# Nanobody mutations against ribosomal protein L35Ae

The target is eukaryotic ribosomal protein L35Ae: MATDRLYSKGRVLGYERAMRNQNPNTSLIQVEGVQTTKDAQFYLGKRIAYVYRAKREVNGSKIRVIWGRIARTHGTNGVVKARFRNNLPPKSFGASVRIVSSQGT

The starting nanobody, numbered sequentially along the chain: QVQLQESGGGLVQAGGSLRLSCKASGIAFSKYIMTWYRQAPGKERELVALINTQGRGTTVDSVKGRFTISRDNVQNTVYLEMNNLKPEDTAVYYCNALNVDADERYWGQGTQVTVSS

Structure prediction before any mutation:
Amino acid sequence: MATDRLYSKGRVLGYERAMRNQNPNTSLIQVEGVQTTKDAQFYLGKRIAYVYRAKREVNGSKIRVIWGRIARTHGTNGVVKARFRNNLPPKSFGASVRIVSSQGT
Amino acid sequence: QVQLQESGGGLVQAGGSLRLSCKASGIAFSKYIMTWYRQAPGKERELVALINTQGRGTTVDSVKGRFTISRDNVQNTVYLEMNNLKPEDTAVYYCNALNVDADERYWGQGTQVTVSS
């Protein structure tokens, strides 16, 4: 890598599908630079953040974060399942998420 | 047999425009998330734009307002319309198809885009 990062990046692909419907409790994430399940396993249990800008300030900031954790790998193509403390909004498709490279528990 | 064939690349002056196409065969195209990646010399491949199965497209911040992704499920083709091109957009552009439910991912061979100053 040309630079070190404090976090890795991912992209929201949508909700997990359950039968005929989507399951909004679980979001599918493409971890950037990861193409295999073996490499994706490194990210299991890591915290993940969806960061967005709201219209209204709370505690002096318009920046909001929905925290979650990477729960499982999904398939063989570098996709992971993440469970967020609050369901991501549907407009989150394609949004960048941040995966914390050190555990914070 | 699955094939993704990119086209529309070439040499263009800075400020110019190009439209990339990626035609898919051998897949149920409407079920795939389509993504454009690019790789500049000496750099890692990076995501540029993606479009979901329902036609909602998104681009990364570095090309926001200049690039637009779209799809035509009748022609089995995804497009990347690139406007106001800059020398830093010079790269090989790759088409990627992902069906998360079927656990299938395919790559195209790439098309060269070169933006001269």

All structures and binding outcomes here are computed predictions, not measurements.

## CDR2 and the surface around target F93

The first candidate combines I51W and T58S in CDR2. Binder I51 only grazes target F93, while T58 hydrogen-bonds to that residue's backbone. With these mutations, predicted affinity rises, and both carry forward. S58 keeps the bond and settles against target G94, while W51 makes no lasting contact. Binder N52 and Q54 also gain bonds to the target backbone, so a small shift of the loop may contribute.

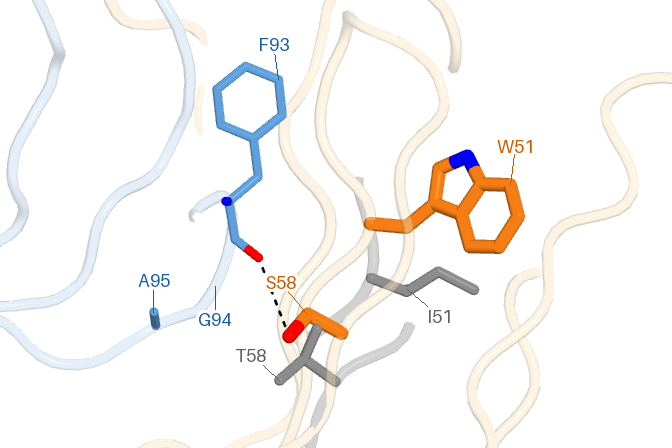
T58S and I51W near target F93, G94 and A95, with old side chains gray, new ones orange and target residues blue. Only one of the repeated predictions is pictured each time, with dashes for its possible hydrogen bonds; a bond that most other predictions lack is treated as absent in the text.

Next come W51I, S58D and, in CDR3, A102L. Of the old residues, only S58 holds the target, at F93 and G94. For predicted binding, the set is strongly detrimental. The binder cannot be placed reliably, so contacts offer no explanation, though aspartate may be costly to bury against the backbone.

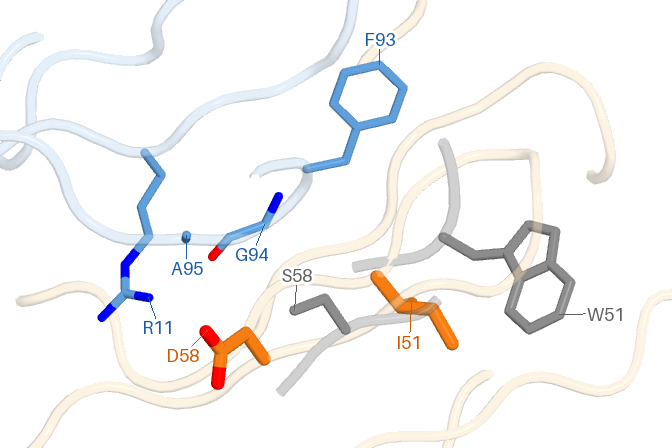
S58D and W51I near target R11, F93 and G94.

N52V, S58N and A102L follow. Binder N52 bonds to the backbone of target L13 and rests against F93; S58 meets F93 and G94, and A102 has no steady partner. The prediction places this candidate above the best design so far, and all three mutations stay. V52 gives up the bond but offers F93 a nonpolar neighbor, N58 bonds to target R11, and L102 remains unengaged. Either CDR2 change could account for the gain.

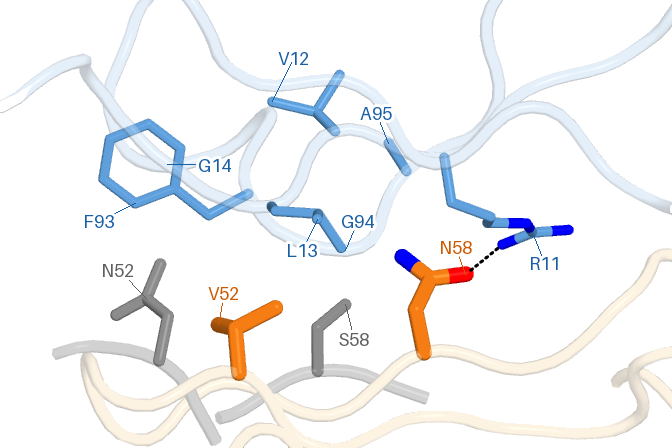
N52V and S58N near target R11, L13, F93 and G94.

## CDR3 and CDR2 around target N77 and R11

The next candidate pairs N58S with R105S. Binder N58 contacts target R11 and G94, while R105 in CDR3 hydrogen-bonds to target Q30 and the backbone of N77. Under these mutations, the modelled interface becomes much weaker. S58 bonds to both R11 and G94, but S105 scarcely reaches N77. Losing arginine's long reach is the likelier cause.

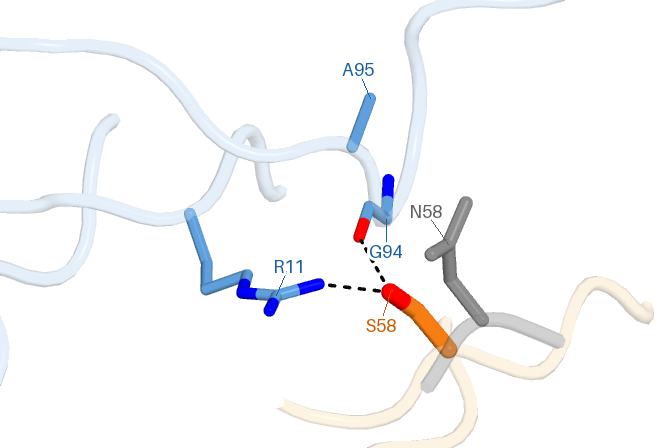
N58S beside target R11, G94 and A95.

L98H and V100W both alter CDR3. Binder L98 lies against target N77; V100 rests on target L28 and bonds through its backbone to H74. The computed verdict is a large loss. No dependable binding arrangement emerges, and tryptophan may simply be too large for valine's place.

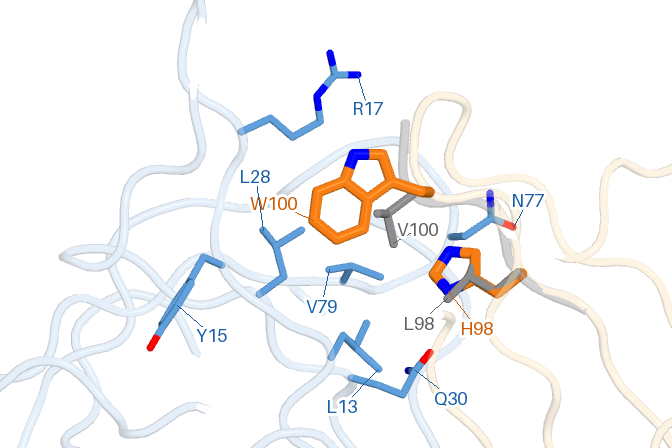
V100W and L98H, overlaid on the earlier design's pose, near target L13, L28 and N77.

Q54V and L98Q replace binder residues that lean on target F93 and N77, respectively. When you put them in, predicted affinity falls sharply. The model is unsure how the proteins meet. A second polar replacement at 98 hints that leucine's nonpolar surface matters, though neither is tested alone.

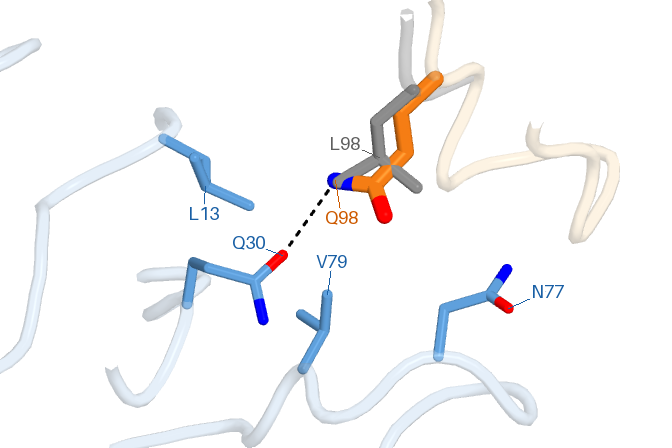
L98Q near target L13, Q30, N77 and V79.

N58G and R105S remove the side chains that bond to target R11 and to Q30 and N77, respectively. As far as predicted binding goes, the pair is detrimental. Both new residues only brush their former partners, and binder D103 loses its backbone bond to N77, as in the other R105S candidate. Arginine may therefore help seat the whole loop.

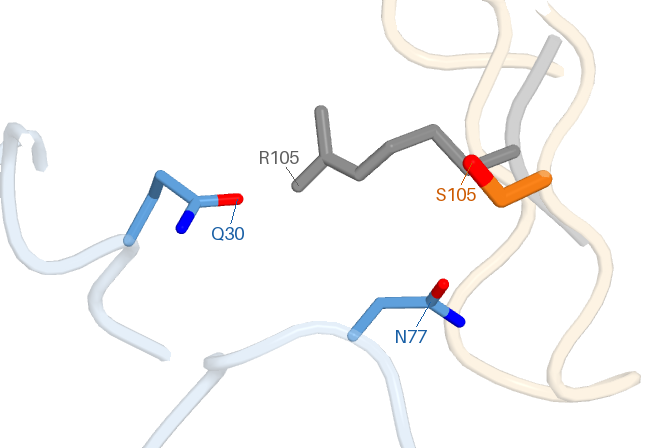
R105S beside target Q30 and N77.

L50I and D103R come next. Binder L50 in CDR2 contacts target R11 and G94, while D103 in CDR3 lies along target G75 and T76 and hydrogen-bonds to T76 and N77. The model ranks this candidate far below the best design so far. I50 loses R11, and R103 loses the hydrogen bonds while bringing positive charge close to target K81. Repulsion and lost bonds plausibly add up.

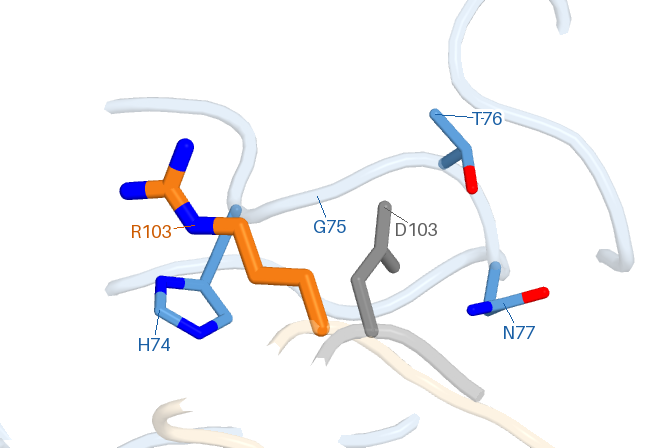
D103R beside the target loop from H74 to N77.

## CDR2 and CDR1 beside target L13 and G94

Now W51I accompanies N58S. Binder W51 has no steady contact, while N58 bonds to target R11 and touches G94. Under this pair, the interface is predicted to become stronger, and both carry forward. I51 is also unengaged, but S58 bonds to R11 and the G94 backbone, and binder L50 shifts toward target L13. Serine's short hydroxyl seems well placed, although W51I may contribute. This result also points to R105S as the cause of the earlier loss with N58S.

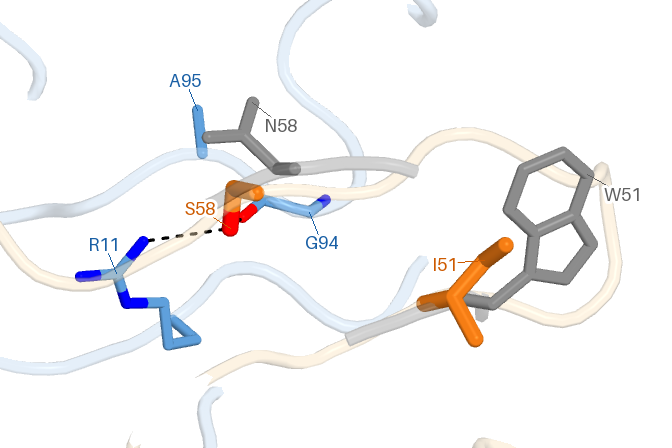
N58S and W51I near target R11, G94 and A95.

I33T in CDR1 and L98A in CDR3 shrink side chains that contact target L13 and N77, respectively. The predicted verdict is a heavy loss, with no trustworthy placement of the binder. Both remove nonpolar surface, which may leave gaps in the interface.

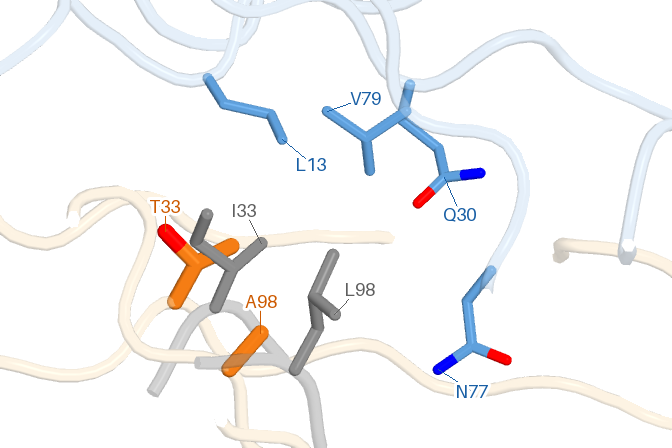
L98A and I33T near target L13, Q30 and N77.

V52G and S58T both alter CDR2. Binder V52 now touches target L13 and F93, and S58 bonds to R11 and G94. With these changes, expected affinity drops steeply, and the binder's position is uncertain. Glycine cannot cover the two hydrophobic residues, making it more suspect than the conservative threonine.

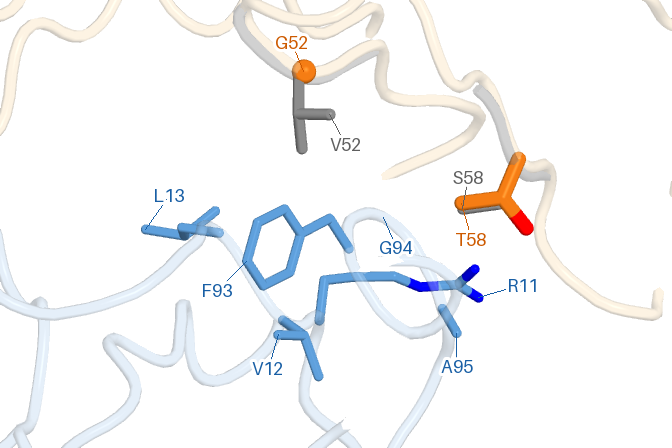
S58T and V52G, overlaid on the earlier design's pose, near target R11, L13, F93 and G94.

## The target's H74–N77 loop and the CDR2 contacts

S58T returns with D103S. Binder S58 bonds to target R11 and G94, and D103 to T76 and N77. For modelled binding, the combination is highly detrimental. T58 preserves both bonds, whereas S103 makes only glancing contact with G75 and N77, and binder Q54 and R56 lose target F93. The missing carboxylate, which can accept several hydrogen bonds at once, is the likelier cause.

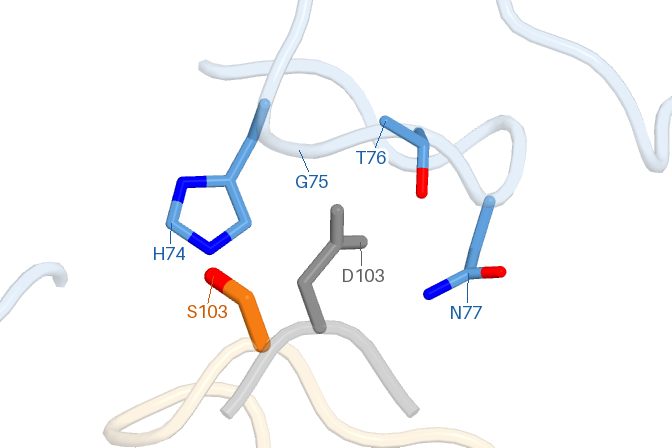
D103S beside target H74, G75, T76 and N77.

The next candidate combines R56T, D103Q and R105G. Binder R56 lies against target K91 and F93, while D103 and R105 together hold T76, N77 and Q30. The prediction puts it far below the best design so far. With no credible arrangement and several contacts altered at once, the loss cannot be assigned to one mutation.

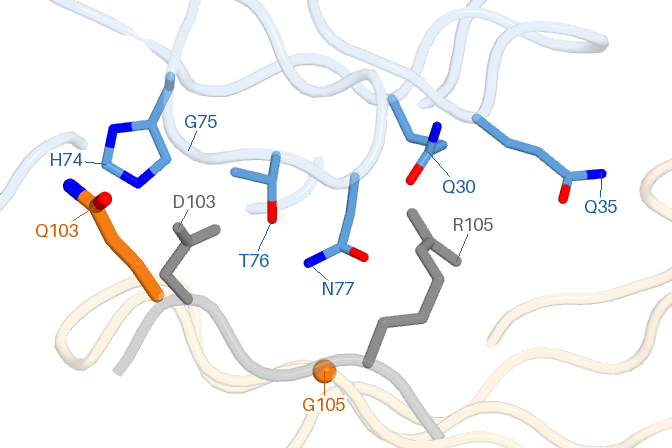
D103Q and R105G near target Q30, T76 and N77.

V52P and R105Y replace the binder's contact with target L13 and F93 and its bonds to Q30 and N77. Under them, the predicted interface becomes far weaker, and the complex is poorly defined. Proline may distort CDR2, and tyrosine lacks arginine's multiple hydrogen-bond donors.

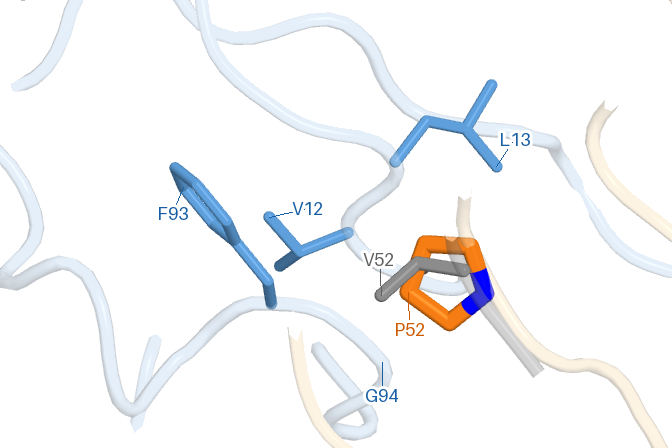
V52P near target V12, L13, F93 and G94.

L50F, S58G and D103S follow. Binder L50 rests on target R11 and L13, S58 bonds to R11 and G94, and D103 grips T76 and N77. The computed verdict is a large loss, without a reliable model of the contacts. The ring may crowd position 50, while the other changes strip away hydrogen-bonding groups.

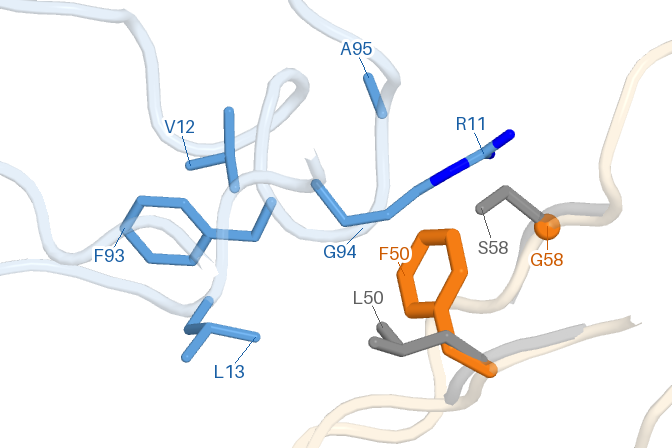
L50F and S58G, overlaid on the earlier design's pose, near target R11, L13 and G94.

Another candidate carries L50S, D101S and D103E. Binder L50 touches target R11 and L13, D101 forms a salt bridge with R17, and D103 bonds to T76 and N77. When these go in, predicted affinity falls a long way, and the binder's placement is again uncertain. Glutamate keeps the charge at 103 but may be too long, though either serine could also explain the loss.

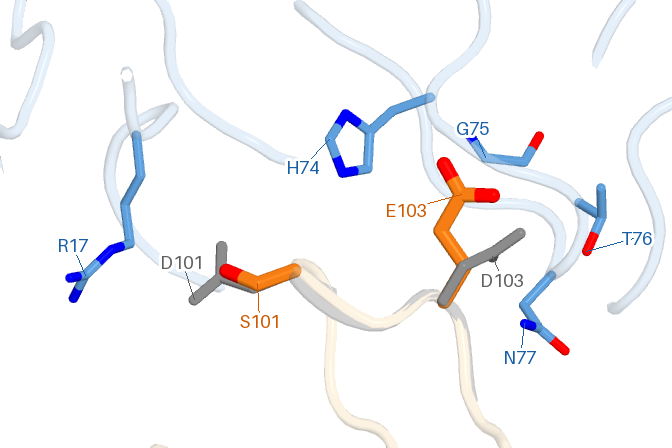
D103E and D101S, overlaid on the earlier design's pose, near target R17, T76 and N77.

## What the target wants from a binder

The best design overall comes from the W51I and N58S candidate. It differs from the start by N52V, T58S and A102L, and is predicted to bind far better, with a confidently modelled interface.

Its sequence is: QVQLQESGGGLVQAGGSLRLSCKASGIAFSKYIMTWYRQAPGKERELVALIVTQGRGSTVDSVKGRFTISRDNVQNTVYLEMNNLKPEDTAVYYCNALNVDLDERYWGQGTQVTVSS

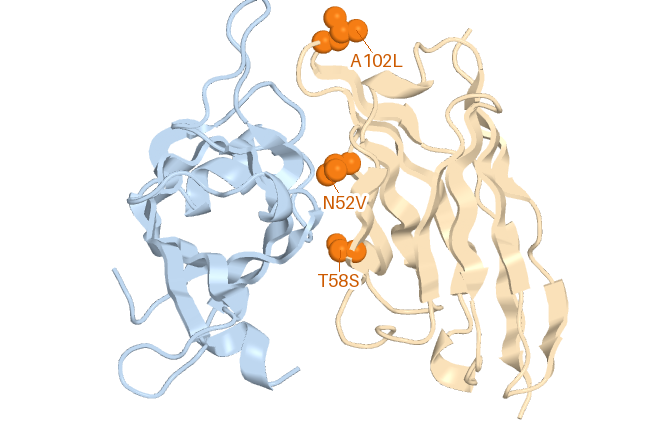
The final complex, with the target pale blue, the binder pale orange and side chains that differ from the start as orange spheres.

The predictions favor medium-sized nonpolar side chains, binder I33, L50 and V52, over target L13 and F93, flanked by binder Q54 and R56. At binder position 58, they favor a small hydroxyl bridging target R11 and the G94 backbone. Binder positions 51 and 102 make no steady contact.

In CDR3, they favor keeping D103 and R105 bonded to target T76, N77 and Q30, D101 opposite target R17, and L98 and V100 against target N77 and L28.

The predictions argue against positive charge at binder 103 near target K81, and against shortening 103 or 105. Shrinking the nonpolar contacts or replacing them with bulky rings also looks unfavorable, although every candidate changes several residues, so each single-position preference remains an inference.